The target was an EthD domain-containing protein.

Target sequence: MLKLTFCLRRLPSLSLEEFQDYWLNKHAPLVRTLQPVLGMVRYVQLHRMPGDLADGMRRVRGAPEPYDGVAELWWRSEGTWRSASLNPMAREANRLLLEDEAKFIDLPNSPLWLNREEMIYGELVKPS

Starting binder sequence: MKLTKKEKRKAKLKLADDYAKALQELLDKLNKNDEKGNEDFEELIFKAFKAAIKAFREEVDKID

Modelled complex:
Amino acid sequence: MLKLTFCLRRLPSLSLEEFQDYWLNKHAPLVRTLQPVLGMVRYVQLHRMPGDLADGMRRVRGAPEPYDGVAELWWRSEGTWRSASLNPMAREANRLLLEDEAKFIDLPNSPLWLNREEMIYGELVKPS
Amino acid sequence: MKLTKKEKRKAKLKLADDYAKALQELLDKLNKNDEKGNEDFEELIFKAFKAAIKAFREEVDKID
């Protein structure tokens, strides 16, 4: 399993609420539509929750300012990812996603990287 | 007749799901062995893909 972590900072012109609204209500449907061409098997948006709880967690650690959100995307394998890049539809899909990201994401300040997950502990939780 | 934000989100995702199925069908046609390497067919499939995305974007904007 190949996982992408994408830590997002919003464009300076947007409030957090405007960013969250565009990401969930405009960008997410586009990602869903393009999924078969791009080959993602899972897509999760982590929306930042401002407030005193998270502020306290950061303060005791001396942690830097948080990102505004985190996108997490999974593919079956690196091979699946590389194979998709050979397809003209996948290249156009990636171009469309980048174009849409530029409308709400401060791309130069939004780092991303590939991961392998190591499950250390966890419960199965029913969806609500 | 005004949809709530939640109802609009659900409608947009349903629309996206329908278009994802259409794109999967295009990908399946492109990947058939008897059609691989046919440049005219591949161009037709690519044009259909672009048209589908254009249609999706126009329809999702109407939900807003």

All structures and binding outcomes were computational predictions, not laboratory measurements.

Round 1 changed binder lysine 12 to arginine, glutamate 25 to lysine, phenylalanine 41 to methionine and arginine 57 to phenylalanine, and was predicted to be tolerated, without gain. Arg12 hydrogen-bonded to target Asn25, while positions 25 and 41 made no lasting contact. Phe57 exchanged a salt bridge with target Glu99 for possibly compensating packing against target Leu30. The starting design remained the reference, the basis for further replacements until bettered.

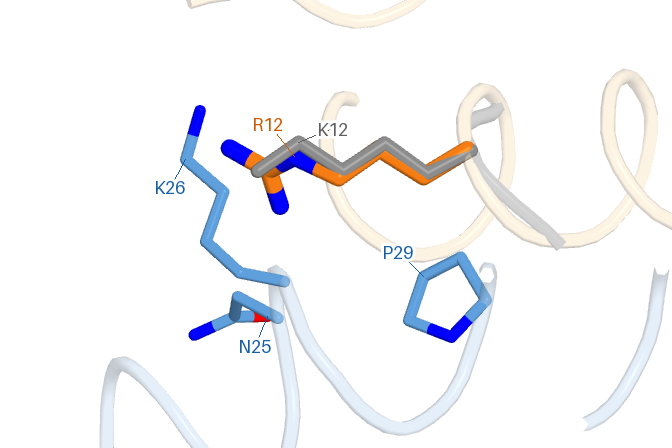
Binder lysine 12 to arginine, with the old side chain gray, the new one orange and target Asn25, Lys26 and Pro29 blue. These views use one predicted model apiece and draw its polar contacts as dashes; the discussion ignores those that don't recur across predictions.

In round 2, aspartate 17 to serine, isoleucine 45 to valine and phenylalanine 49 to tyrosine were predicted to weaken binding greatly. Ser17 reduced a salt bridge with target Arg32 to a hydrogen bond. Tyr49 still met target Val37 and Met89 but lost Leu34, Glu92 and Ala93, while Val45 kept its contact with target Met89.

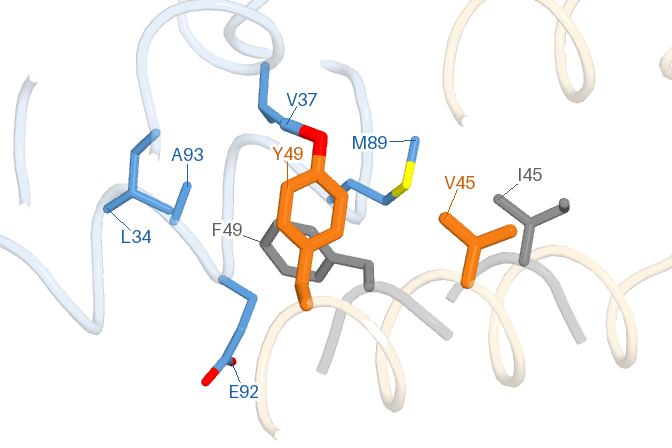
Phenylalanine 49 to tyrosine and isoleucine 45 to valine, beside target Leu34, Val37 and Met89.

Round 3 combined arginine 9 to proline, phenylalanine 46 to methionine and phenylalanine 49 to asparagine, and was predicted to be severely damaging. The binder could not be placed reliably. Proline may have disturbed its first helix, and two aromatic rings that had covered target Met89 and Glu92 were gone.

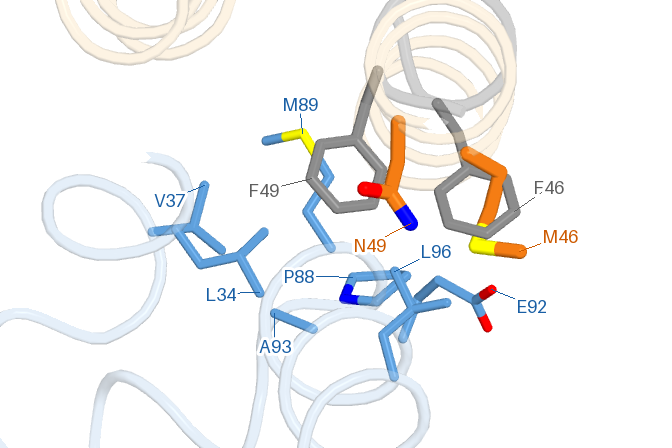
Phenylalanine 49 to asparagine and phenylalanine 46 to methionine, overlaid on the reference pose near target Pro88, Met89 and Glu92.

Alanine 20 to proline, leucine 30 to tyrosine, phenylalanine 49 to leucine and phenylalanine 56 to isoleucine, in round 4, were predicted to destabilize the complex sharply. No dependable arrangement emerged. Ala20 had rested against target Thr33 and Pro36, so proline plausibly distorted a helix within the interface.

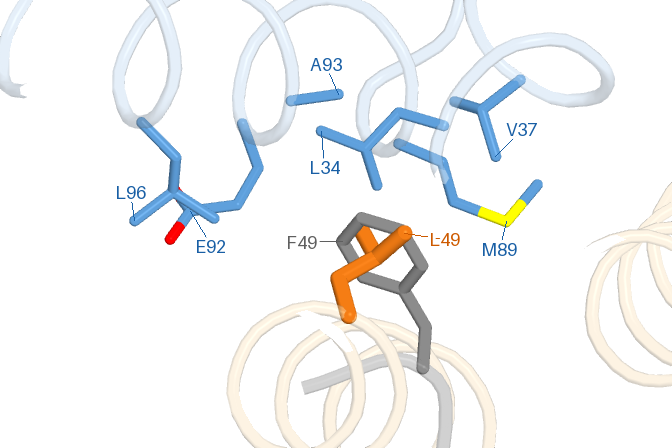
Phenylalanine 49 to leucine, with target Leu34, Val37 and Met89.

Round 5 changed arginine 9 to glutamate, alanine 16 to arginine and leucine 30 to phenylalanine, and predicted binding weakened greatly. Where alanine had fitted against target Pro29, Arg32 and Thr33, Arg16 brought a probably repulsive positive charge beside Arg32. Glu9 lost target Leu24, although Phe30 gained packing on target Asn87, Pro88 and Met89.

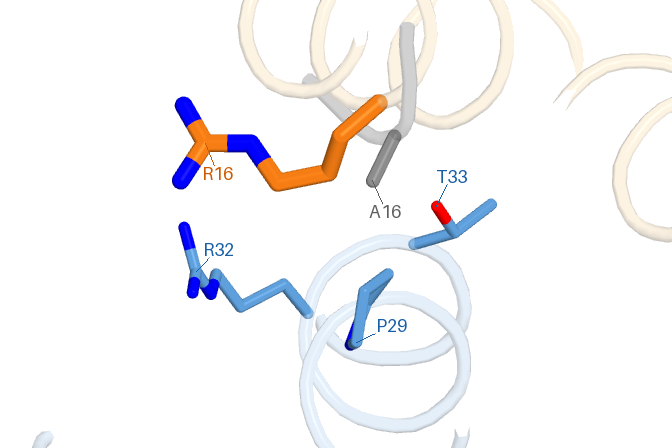
Alanine 16 to arginine, facing target Pro29, Arg32 and Thr33.

For round 6, alanine 16 to glycine, leucine 27 to methionine, phenylalanine 49 to tyrosine and arginine 57 to isoleucine were predicted to be highly damaging. Gly16 kept the backbone hydrogen bond to target Thr33 but lost alanine's packing, and Ile57 gave up the salt bridge to target Glu99. Tyr49 hydrogen-bonded to the backbone of target Met89 but no longer reached target Leu34 or Ala93.

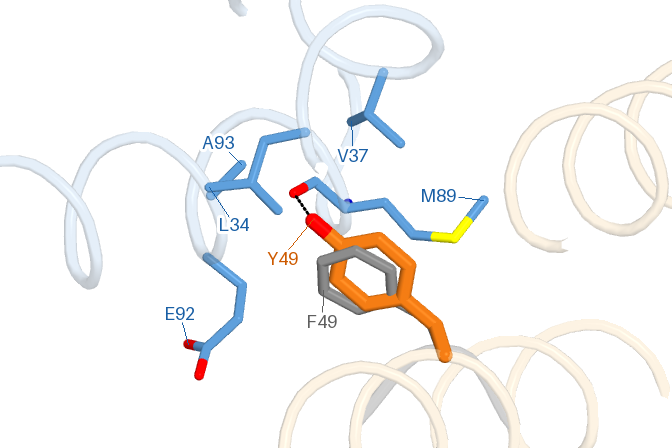
Phenylalanine 49 to tyrosine, among target Val37, Met89 and Glu92.

Round 7 introduced arginine 9 to glutamine, leucine 30 to phenylalanine and valine 60 to leucine, which were predicted to strengthen binding. Phe30 packed against target Pro88 and Met89, a patch leucine had only grazed. Leu60 reached target Pro29, where valine had lacked a stable contact, and Gln9 retained target Leu24. Added nonpolar contact at both ends of the interface probably helped. This design became the reference.

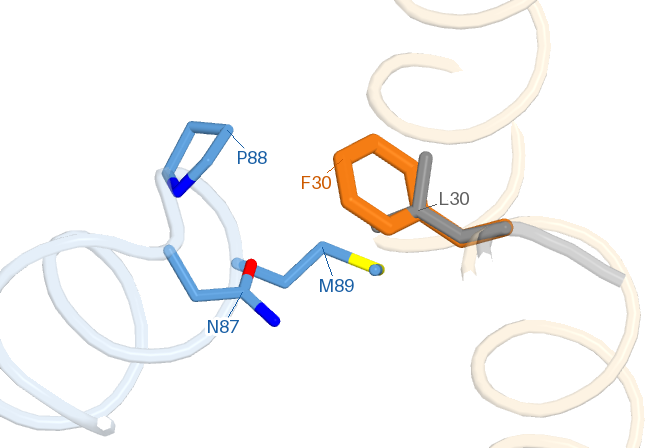
Leucine 30 to phenylalanine, beside target Asn87, Pro88 and Met89.

In round 8, alanine 16 to tryptophan, phenylalanine 46 to tyrosine, lysine 50 to glycine and leucine 60 to arginine were predicted to destabilize the complex severely. The binder's placement was uncertain. Tryptophan may have been too large for alanine's space against target Pro29 and Arg32, and Arg60 put a charge where leucine had made nonpolar contact.

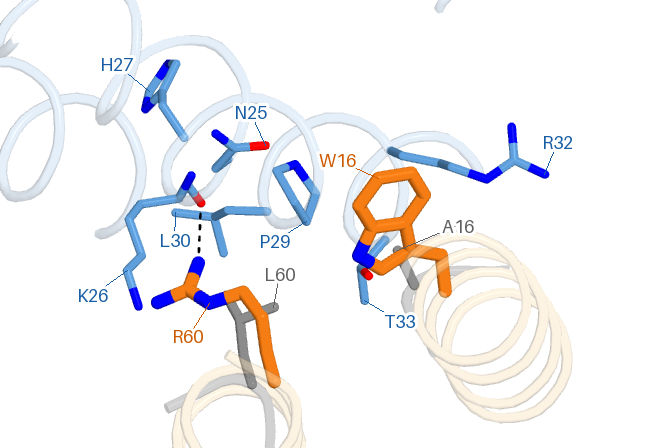
Leucine 60 to arginine and alanine 16 to tryptophan, with target Lys26, Pro29 and Arg32.

Leucine 23 to isoleucine, leucine 27 to isoleucine, phenylalanine 49 to methionine and arginine 57 to lysine made up round 9, which was predicted to be damaging. Ile23 and Met49 both lost target Leu34 and Val37, and Lys57 lacked arginine's salt bridges to target Glu99 and Asp100. Closer packing of Ile27 on target Pro36, Val37 and Met89 apparently did not compensate.

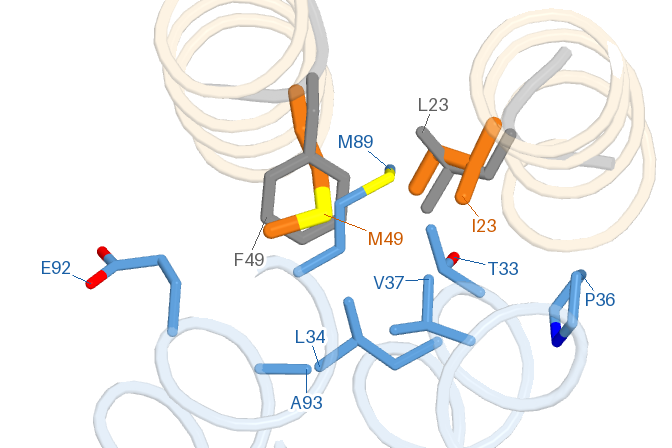
Phenylalanine 49 to methionine and leucine 23 to isoleucine, near target Leu34, Val37 and Met89.

Round 10, with alanine 16 to valine, leucine 23 to alanine and arginine 57 to lysine, was predicted to weaken binding. Val16 lost the backbone hydrogen bond to target Thr33, and Ala23 seemed too short to reproduce leucine's packing on target Thr33, Leu34 and Val37. Lys57 formed no salt bridge but stayed near the like-charged target Lys103.

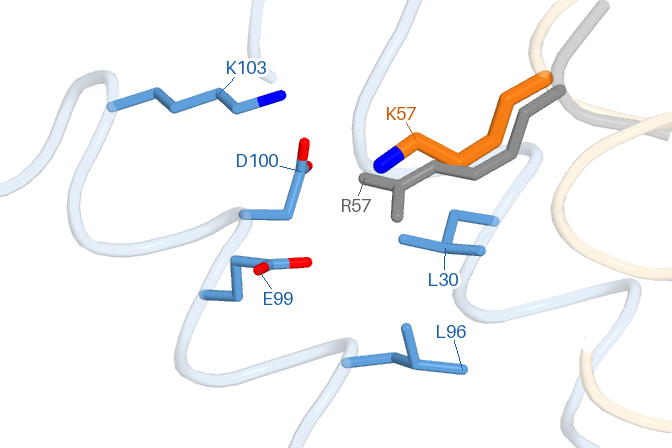
Arginine 57 to lysine, with target Glu99, Asp100 and Lys103.

Round 11 changed alanine 16 to aspartate, phenylalanine 56 to methionine and leucine 60 to tryptophan, and the complex was predicted to be strongly destabilized. Asp16 gained a salt bridge with target Arg32 but lost the hydrogen bond to target Thr33. Met56 left target Pro29, which Trp60 still touched, and binder Arg57 lost target Glu99. These mixed changes did not clearly explain so large a decline.

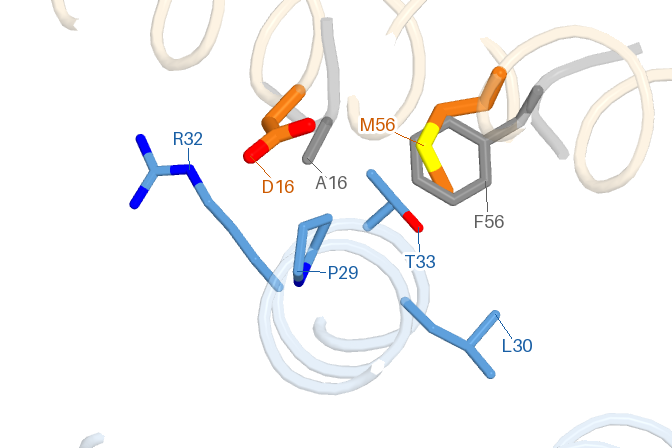
Alanine 16 to aspartate and phenylalanine 56 to methionine, beside target Pro29, Arg32 and Thr33.

In round 12, lysine 5 to arginine, alanine 16 to asparagine, arginine 57 to proline and leucine 60 to isoleucine were predicted to be very damaging. Asn16 stopped packing against target Arg32, and Ile60 lost target Pro29. Pro57 removed the salt bridges to target Glu99 and Asp100 and may have strained the binder's second helix.

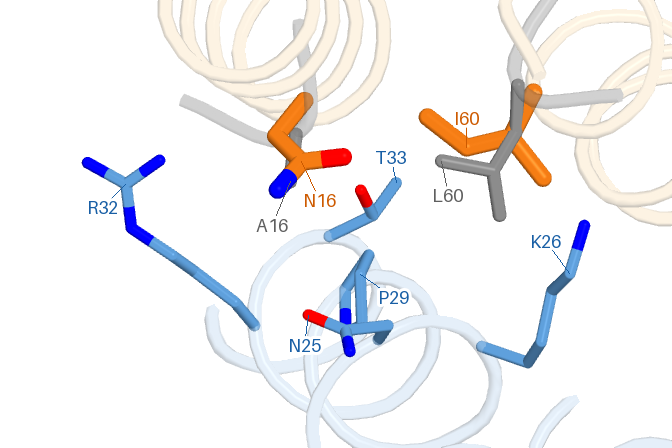
Alanine 16 to asparagine and leucine 60 to isoleucine, near target Pro29, Arg32 and Thr33.

Lysine 12 to arginine, lysine 54 to alanine and glutamate 58 to lysine, in round 13, were predicted to leave binding about unchanged. Arg12 added a hydrogen bond to target Asn25 and contact with target Pro29, while binder Phe49 lost target Leu34. Positions 54 and 58 had no consistent partner before or after. The replacements were not kept.

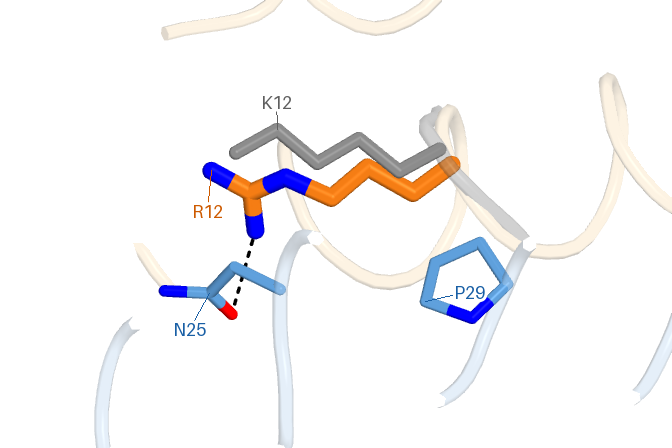
Lysine 12 to arginine, beside target Asn25 and Pro29.

Round 14 combined lysine 5 to glycine, lysine 12 to phenylalanine, aspartate 17 to glutamine and phenylalanine 30 to leucine, and was predicted to weaken binding drastically. The modelled complex was too uncertain to assign contacts. The replacements removed the charge that had paired with target Arg32 and the ring that had covered target Pro88 and Met89, and either might have mattered.

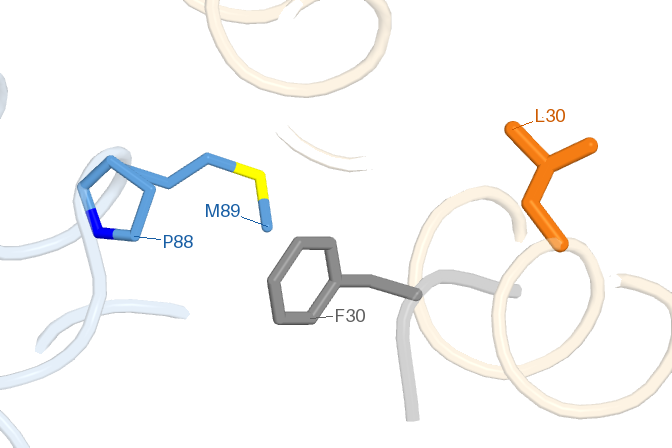
Phenylalanine 30 to leucine, overlaid on the reference pose by target Pro88 and Met89.

In round 15, phenylalanine 30 to tyrosine, phenylalanine 49 to leucine and arginine 57 to serine were predicted to destabilize the complex. Tyr30 kept target Pro88 but lost Met89, and Ser57 gave up arginine's salt bridges. Leu49 missed target Leu34, Val37 and Ala93, suggesting that it filled this hydrophobic site less well than a ring.

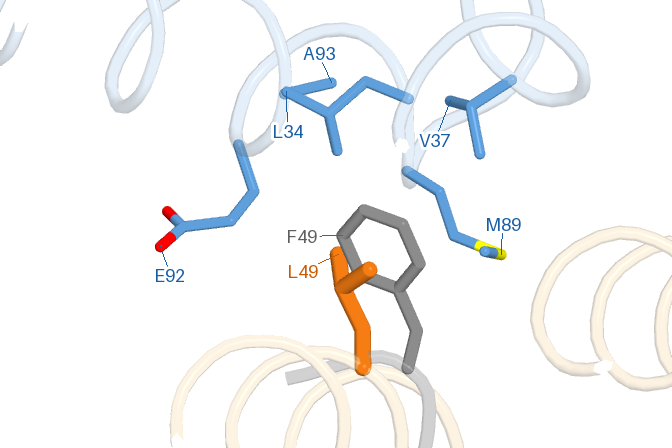
Phenylalanine 49 to leucine, among target Leu34, Val37, Met89 and Ala93.

Round 16 changed lysine 12 to arginine, aspartate 17 to asparagine, aspartate 34 to serine and phenylalanine 49 to tyrosine, and was predicted to be advantageous. Arg12 hydrogen-bonded to target Asn25, Asn17 to target Arg32 in place of the salt bridge, and the unchanged binder Asn31 to target Asn87. Ser34 made no lasting contact. Tyr49 lost target Leu34 and Ala93 but hydrogen-bonded to the backbone of target Met89. That bond had also appeared in round 6, so the gain could not be assigned to it alone. The design became the reference.

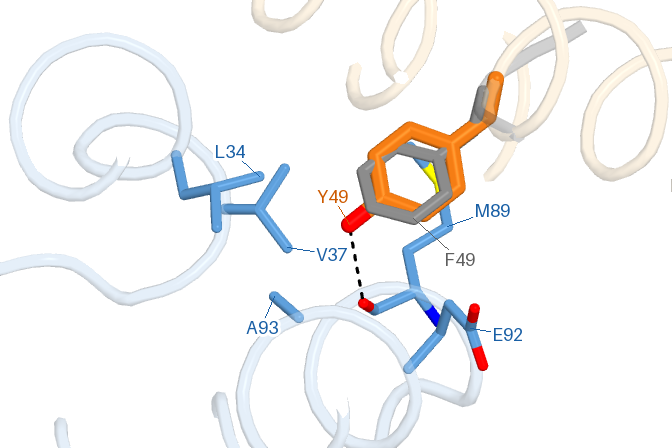
Phenylalanine 49 to tyrosine, facing target Val37, Met89 and Glu92.

Alanine 20 to glutamate, isoleucine 53 to tyrosine and arginine 57 to serine, in round 17, were predicted to weaken binding greatly. Glu20 added a salt bridge with target Arg32, and Tyr53 added contact with target Leu30. However, Ser57 lost the salt bridge to target Asp100, and binder Arg12 its hydrogen bond to target Asn25. The larger side chains at 20 and 53 may also have crowded the interface.

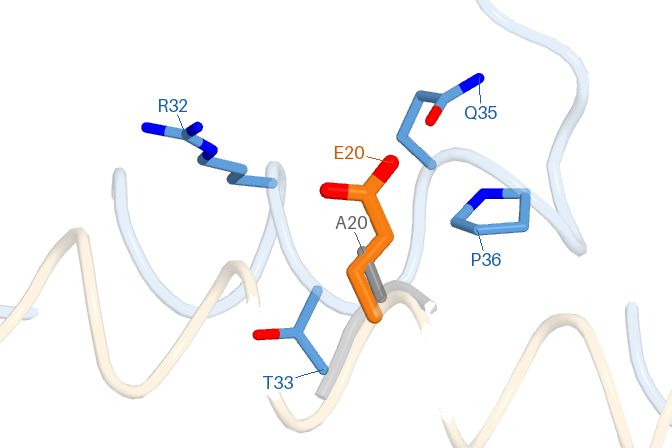
Alanine 20 to glutamate, near target Arg32, Thr33 and Pro36.

The best predicted design came from round 16 and also carried the replacements of round 7: MKLTKKEKQKARLKLANDYAKALQELLDKFNKNSEKGNEDFEELIFKAYKAAIKAFREELDKID

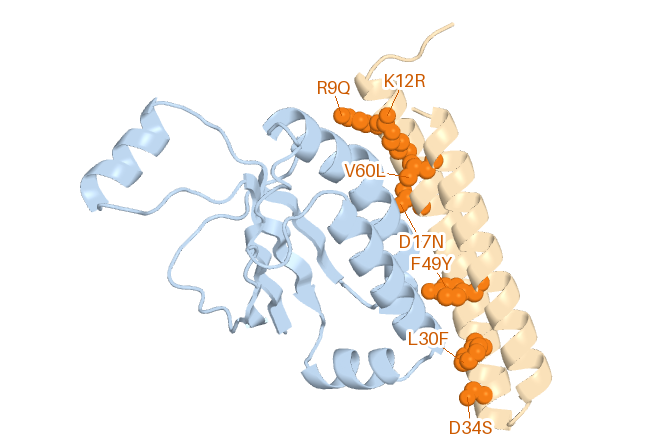
The final complex, with the target pale blue, the binder pale orange and side chains differing from the start as orange spheres.

The predictions favored a two-helix binder with a broad nonpolar face, although no replacement was tested alone. Aromatic residues at binder positions 30, 46 and 49 surrounded target Met89, with phenylalanine or, in one combination, tyrosine at 49. Binder Leu23, Ile53, Phe56 and Leu60 together covered target Pro29, Leu30, Thr33, Leu34 and Leu96, and small alanines at 16 and 20 sat against target Thr33. Around this core, binder Arg12, Asn17 and Asn31 hydrogen-bonded to target Asn25, Arg32 and Asn87, respectively. Binder Asp61 and Asp64 paired with target Lys26, and binder Arg57 with target Asp100, although phenylalanine at 57 was tolerated once. The predictions disfavored designs that replaced either alanine, put proline in a helix, altered Leu23 or removed the ring at 49 or 56, even when a new salt bridge formed.